Mutations in a minibinder against ribosomal RNA large subunit methyltransferase H

The target is bacterial ribosomal RNA large subunit methyltransferase H.

Target sequence: MRIFLGCVGRLKAGPEQELCSDYLARAAALGPGLGLTGFHLTEVEEKNKSAGLKEREAAKLLAAIPETALIVALDERGGAMGSEKFADWIGRERDSGTADMAFLIGGADGLSPQIRERAAKTLAFGPQTWPHMLARVMLTEQLYRAVTILAGHPYHRP

Starting binder sequence: SLFKKLKKRVKKFYKETGNEEFFFFVIRNIELYASSPDKDEAKKFLKLLEKLFKKYFKYFKKIKKK

In silico complex, binder last:
Amino acid sequence: MRIFLGCVGRLKAGPEQELCSDYLARAAALGPGLGLTGFHLTEVEEKNKSAGLKEREAAKLLAAIPETALIVALDERGGAMGSEKFADWIGRERDSGTADMAFLIGGADGLSPQIRERAAKTLAFGPQTWPHMLARVMLTEQLYRAVTILAGHPYHRP
Amino acid sequence: SLFKKLKKRVKKFYKETGNEEFFFFVIRNIELYASSPDKDEAKKFLKLLEKLFKKYFKYFKKIKKK
Repeated sequence: MRIFLGCVGRLKAGPEQELCSDYLARAAALGPGLGLTGFHLTEVEEKNKSAGLKEREAAKLLAAIPETALIVALDERGGAMGSEKFADWIGRERDSGTADMAFLIGGADGLSPQIRERAAKTLAFGPQTWPHMLARVMLTEQLYRAVTILAGHPYHRP
Repeated sequence: SLFKKLKKRVKKFYKETGNEEFFFFVIRNIELYASSPDKDEAKKFLKLLEKLFKKYFKYFKKIKKK
């Protein structure tokens, strides 16, 4: 199963960018032995900030992923999921024959309703609102954790 | 050590903000990079983690006051 990340906004050089790159590299190193590949991150940016911004961002996000990908939306209204349940769910989707899974993160104003309506699952990182760049760091770390859980790697500790 | 000092500040963050998810994220990553066999790379990523922590500690404190 190929893993894609679609993110609104470009990370500048700094701790967020370097940590995200490290987590994705770690996941991509362990993933192939588990039938999980890719971990491709695409950044999209809409320069026109006028009305309809979220819809234009959604169009760019959808163009950046496989057309039939199973969409996971990061949204503060989404369900919280423990790392073991998250890893188990990823493993079940892989085993059910899902070809592509895509994680989508909106800009500062969140994802458009179009994306949320298409999502098979919506995730949150607890009850708090997160800066969208920190949400990206949190997601990439959680993907690495899920891979380590599926591999039985010691990184994950309850 | 540096790891112990950073852990103390992260515990202070949790007491001041109640943000459990960011607290556990930082603790897990202190342990990840502290256990690395490559000590130069471990120092690099622990410094990056400290920069990230300081930035978002300020952010979460500012939001809590408003």

All structures are computed models of the binder with its target, and every outcome is a prediction drawn from them rather than a measurement.

The starting binder is the first template, the design on which mutations are made and against which each variant is judged. Together, R28N in its second helix and L48I and Y59F in its third are predicted to be tolerated. N28 gives up arginine's salt bridge to target E141 but still lies against target R145. I48 keeps the contacts with target P15 and E18 and adds L19, while F59 covers target P131 as tyrosine did. Neither the bridge nor the hydroxyl appears essential in this combination. The template is unchanged.

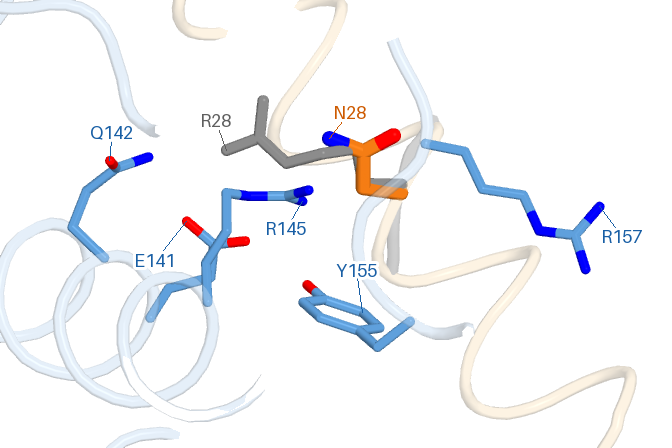
R28N near target E141 and R145, with the old side chain in gray, the new one in orange and target residues in blue. In every panel, a dashed line is a polar contact in that particular model; the text follows the consensus of the predictions, so the two can differ.

The L49H variant, altered in the third helix, is predicted to bind more weakly. Leucine only grazes target L19, whereas histidine rests against it and hydrogen bonds to target Y23. However, binder N29 loses its own hydrogen bond to that tyrosine, and binder F25 loses contact with it. The new bond may therefore come at the expense of better interactions.

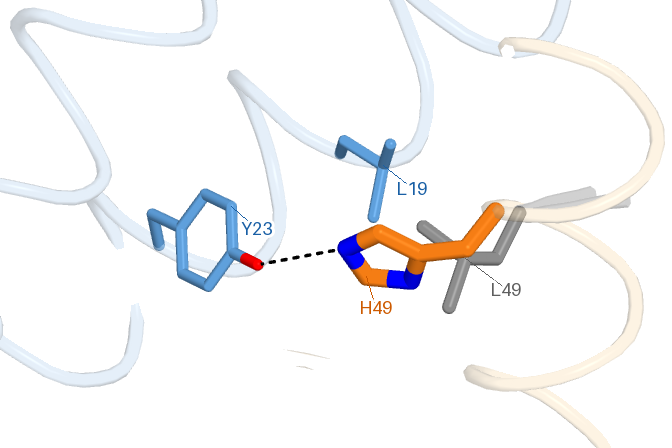
L49H with target L19 and Y23.

N19H, in the loop before the second helix, is predicted to be damaging. Histidine still touches target Q128 but does not reproduce the hydrogen bond made by asparagine. The small amide may suit this polar partner better than a ring does, although binder F25 and N29 also lose packing against target Y23.

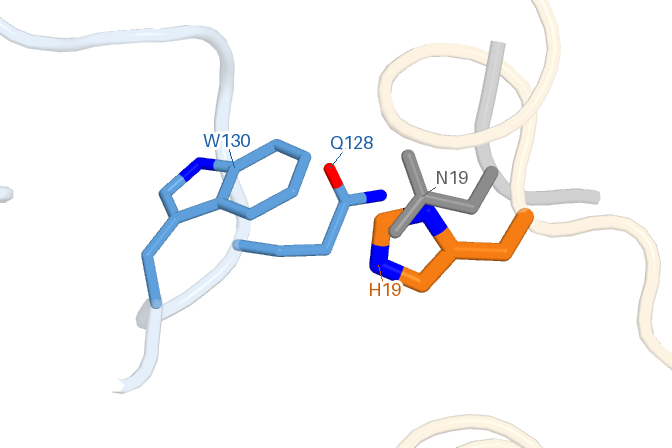
N19H with target Q128 and W130.

With F22L in the second helix, the binder is predicted to bind more weakly. Phenylalanine spans target W130 and L134, while leucine reaches only W130. Hydrophobic character alone seems insufficient, and the broad ring is probably needed to cover both residues.

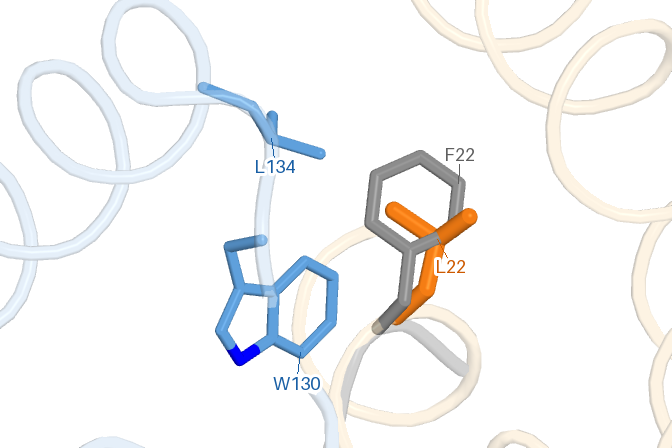
F22L with target W130 and L134.

L48K leaves predicted binding about the same. Lysine trades leucine's contact with target P15 for one with L19, stays against E18 and forms a salt bridge with target D22. Meanwhile, binder F25 loses contact with target Y23 and V137, which may cancel any benefit from the charge pair. The mutation is not carried forward.

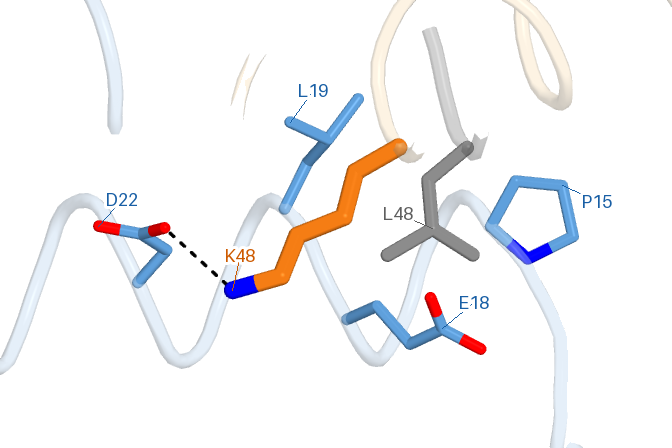
L48K with target P15, E18, L19 and D22.

The F22Y variant is predicted to bind more weakly. Tyrosine retains both of phenylalanine's partners, target W130 and L134, so its own contacts do not explain the result. Its hydroxyl may be poorly accommodated on this nonpolar patch, and nearby binder N19 and E21 lose packing against target Q128 and G126, respectively.

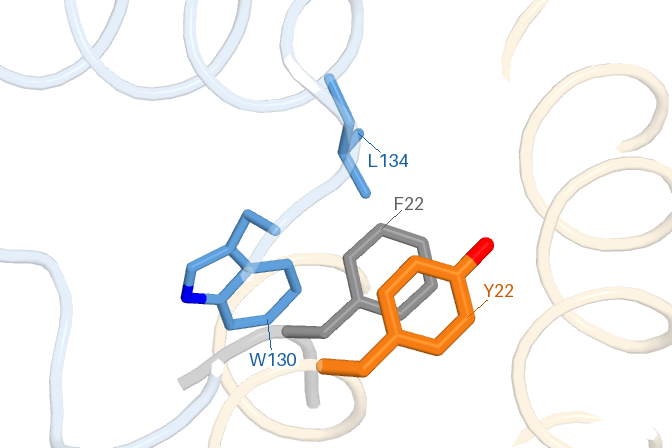
F22Y with target W130 and L134.

L48A is predicted to bind more tightly. Despite its size, alanine keeps leucine's contacts with target P15 and E18 and adds L19, although the salt bridge from binder K44 to E18 is lost. Isoleucine made the same contacts in a variant with no gain, so these alone are not the explanation. A small side chain that favors helices may let the third helix settle more comfortably against the target. This variant becomes the template.

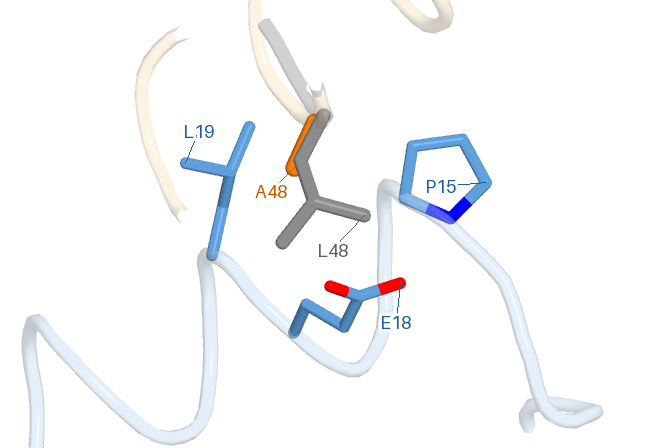
L48A with target P15, E18 and L19.

In the second helix, L32Y is predicted to be damaging. Leucine lies against target R26 and Y144. Tyrosine keeps both contacts, hydrogen bonds to both residues and also reaches target Y155. Elsewhere, binder F25 and N29 lose packing against target Y23, and binder E21 leaves target G126. The larger ring may shift the helix enough to outweigh its local gains.

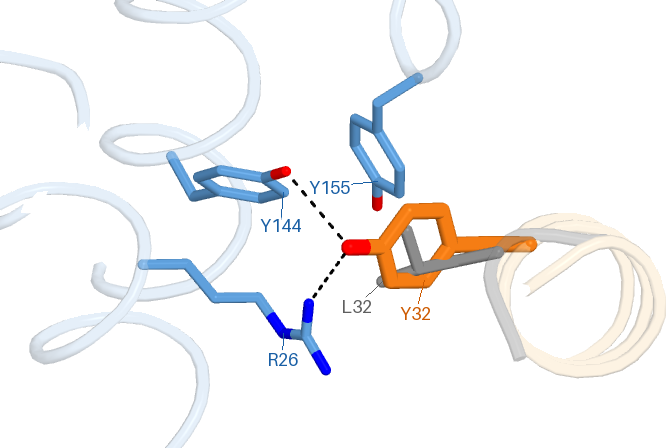
L32Y with target R26, Y144 and Y155.

A variant combining F22L, F45N and Y56T is predicted to bind more weakly. L22 again misses target L134. In the third helix, N45 adds a hydrogen bond to target D22, which phenylalanine only packed against. T56 retains target L134 but loses tyrosine's contact with P131 and its hydrogen bond to E16. Thinner coverage of the nonpolar patch is a plausible cause, but F22L was already unfavorable alone, so the other mutations cannot be judged separately.

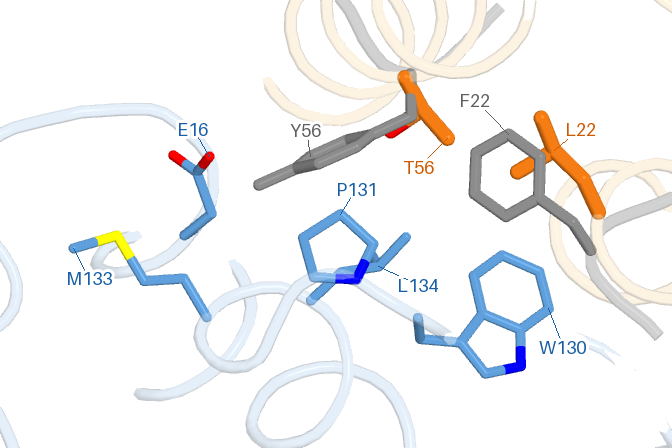
Y56T and F22L with target E16, W130, P131 and L134.

Weaker binding is predicted for F60Q, near the end of the third helix. Phenylalanine sits against target W130 and L134, whereas glutamine leaves both and only brushes target Q128. Binder Y56 gains contact with W130 but loses its hydrogen bond to target E16. A flexible polar side chain appears to be a poor substitute for a ring on this hydrophobic surface.

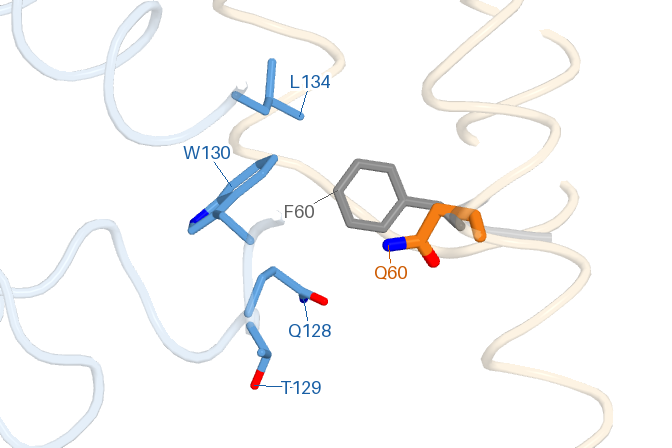
F60Q with target Q128, W130 and L134.

Together, N29D, L32F and Y56F are predicted to be severely damaging. D29 keeps the hydrogen bond to target Y23 but places a negative charge near target E141. F32 adds target Y23 to leucine's contacts with R26 and Y144. F56 preserves tyrosine's packing but has no hydroxyl to bond to target E16. Charge repulsion, added bulk and the missing hydrogen bond could each contribute.

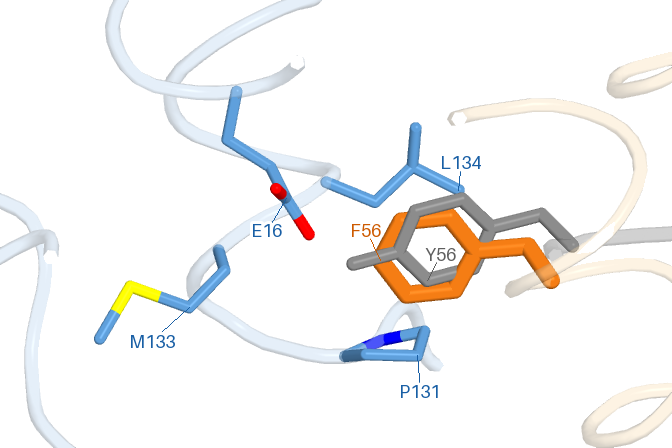
Y56F with target E16, P131 and L134.

The R28G variant is predicted to bind far more weakly. Arginine pairs with target E141 and lies along target R145 despite their like charges, while glycine makes no lasting contact. Because asparagine was tolerated here in an earlier combination, the missing salt bridge is unlikely to be the whole cause. Losing the contact with R145 and placing flexible glycine within a helix may matter more.

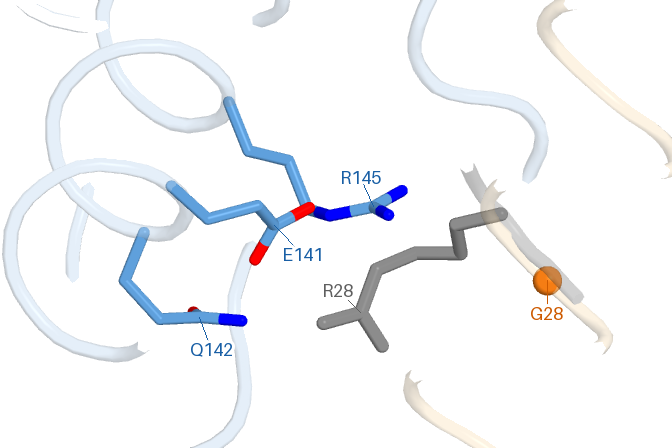
R28G with target E141, Q142 and R145.

Combining E21A, F25L and Y56L is predicted to weaken binding greatly. The model gives no reliable placement of the binder, so the new contacts are unknown. In the template, E21 touches target G126 and W130, F25 covers target Y23, V137, M138 and E141, and Y56 links target E16 with P131 and L134. Shrinking all three side chains may remove too much of the interface at once.

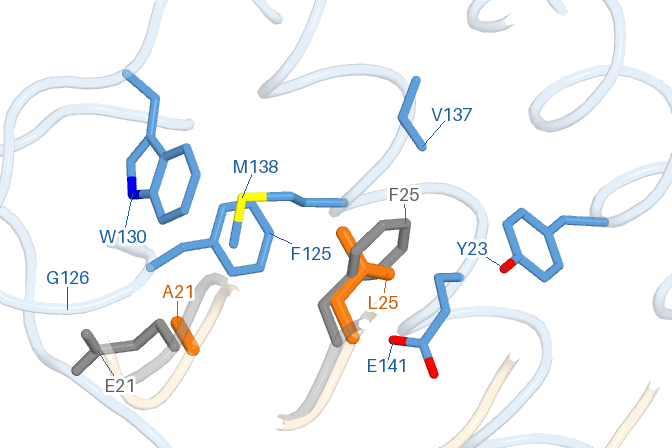
F25L and E21A with target Y23, G126, W130, V137, M138 and E141.

Much weaker binding is predicted when F22V, L49F and L52G are made together. Here too, the binder's position is too uncertain to assign contacts. Valine removes the ring that covered target W130 and L134, and phenylalanine adds bulk where leucine only skimmed target L19. Glycine removes the L52 side chain, which met target P15, E16, L19, L134 and V137, and may also loosen the helix. The individual effects are unresolved.

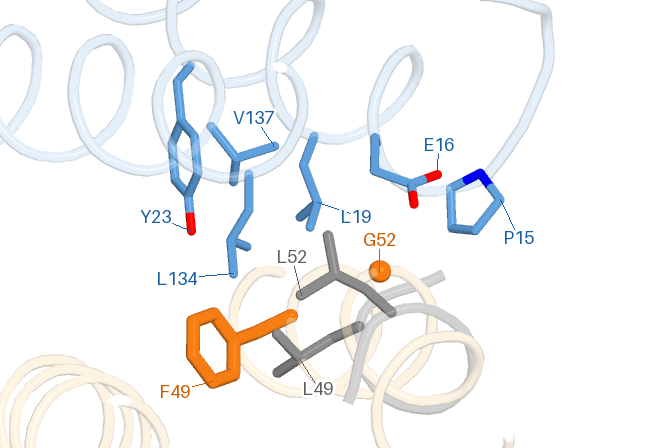
L52G and L49F with target P15, E16, L19, Y23, L134 and V137.

F25K is predicted to be severely damaging. Lysine abandons phenylalanine's contacts with target Y23, V137, M138 and E141, making only glancing contact with target Q142 and R145. Binder E21 and F22 also lose target W130. Although E141 offers an opposite charge, no salt bridge forms. The site appears to need a ring across its largely nonpolar surface, which may also hold the second helix in place.

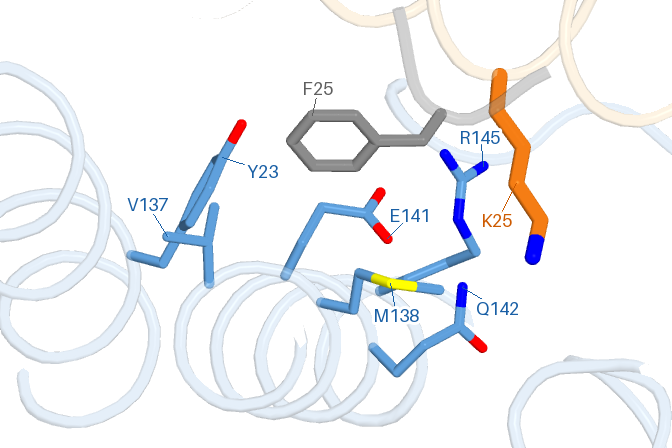
F25K with target Y23, V137, M138, E141, Q142 and R145.

With Y33L in the second helix, the binder is predicted to bind more weakly. Tyrosine rests on target L19 and D22 and hydrogen bonds to D22, while leucine has no stable partner. Neighboring binder L32 also loses target R26 and Y144. Tyrosine's reach and polar tip both seem useful in securing this end of the helix.

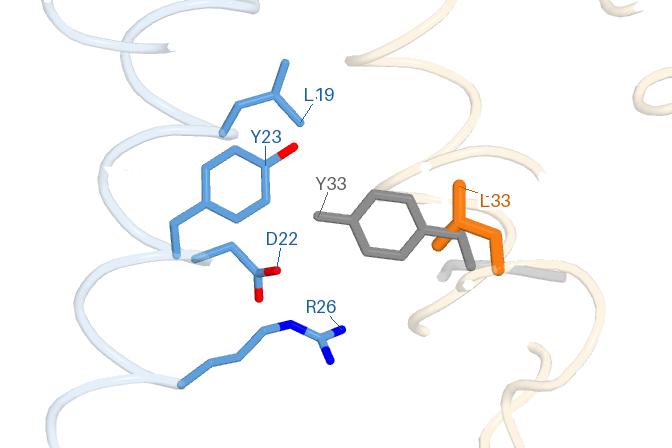
Y33L with target L19, D22, Y23 and R26.

The combination of F23Y, F25Y and F45M is predicted to be advantageous. Binder position 23 has no persistent target contact as either residue. Y25 keeps all of phenylalanine's packing and adds a hydrogen bond to target Y23. M45 retains target D22 and gains L19, which binder A48 no longer touches. The added hydrogen bond and methionine's flexible fit are both plausible benefits, but no mutation is isolated. All three pass into the new template.

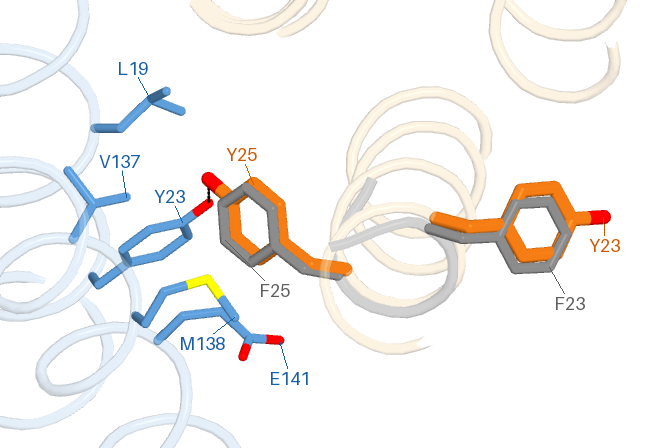
F25Y and F23Y with target L19, Y23, V137, M138 and E141.

A variant carrying F22Y, R28K and F60Q is predicted to bind far more weakly. Y22 makes only marginal contact with target W130 and L134, and Q60 leaves them to hydrogen bond with target Q128. K28 loses the salt bridge to target E141 and only brushes R145 and the target's C-terminal residues. Binder Y25 also loses target Y23 and V137. F22Y and F60Q were each unfavorable alone, so lysine's share of the loss is unclear.

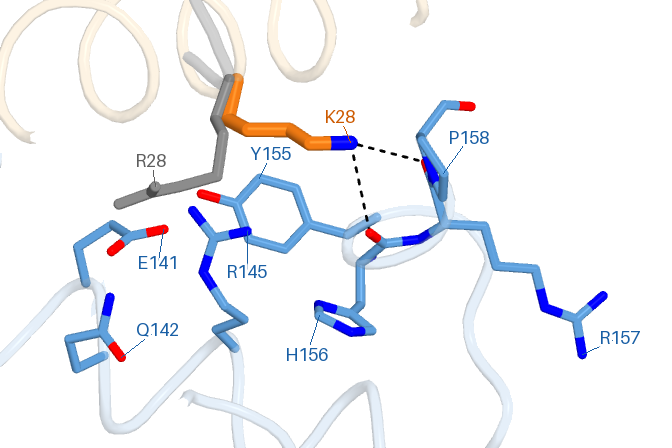
R28K with target E141, R145, Y155, H156, R157 and P158.

Y25M, A48F and L52M together are predicted to be highly damaging. M25 keeps target M138 and E141 but loses V137 and Y23, including the hydrogen bond. F48 adds bulk while touching the same target P15 and E18 as alanine. M52 keeps target L19 and V137 but loses E16 and L134. Reduced packing at the center, perhaps with crowding at position 48, could account for the result. The template stands.

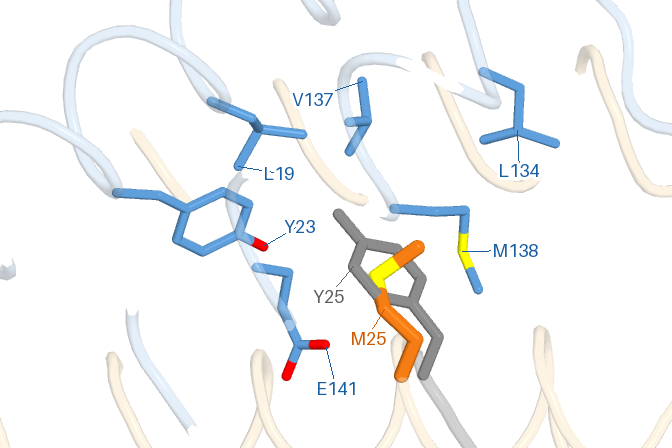
Y25M with target Y23, V137, M138 and E141.

The best design is the template carrying F23Y, F25Y, F45M and L48A. It is predicted to bind far more tightly than the starting binder, and its interface is modeled with confidence.

Final binder sequence: SLFKKLKKRVKKFYKETGNEEFYFYVIRNIELYASSPDKDEAKKMLKALEKLFKKYFKYFKKIKKK

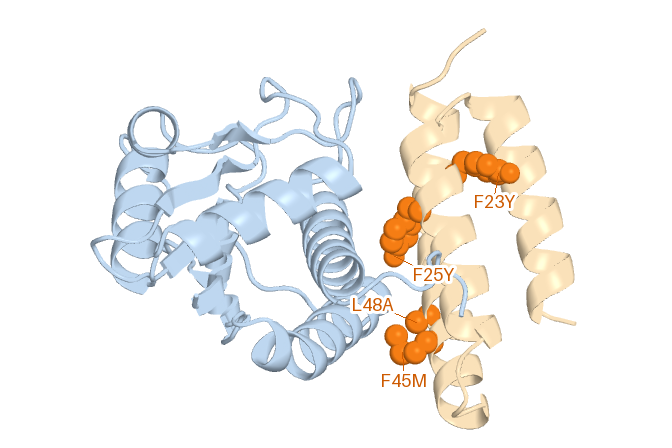
The final complex, with the target in pale blue, the binder in pale orange and side chains that differ from the start as orange spheres.

For this target, the predictions favor a binder that covers its hydrophobic surface with well-fitted rings. Binder position 25 suits an aromatic side chain across target Y23, V137, M138 and E141, with tyrosine offering a hydrogen bond as well. Positions 22 and 60 favor phenylalanine against target W130 and L134. Binder L52 and Y56 extend this coverage, with Y56 also bonding to target E16, though both were changed only in combinations.

Around this center, the predictions favor binder N19 beside target Q128, Y33 bonded to target D22, and leucine at position 32 against target R26 and Y144. Position 28 appears to need a side chain that reaches target R145, and position 29 is best left as a neutral hydrogen-bonding residue, given the nearby target E141. Alanine is preferred at position 48, and methionine fits at position 45.

The models argue against smaller or more polar residues at position 22, glutamine at 60, lysine at 25, histidine at 19 or 49, tyrosine at 32 and glycine within the contacting helices. An added hydrogen bond or salt bridge brings no predicted gain in the variants where it also costs packing at the center of the interface.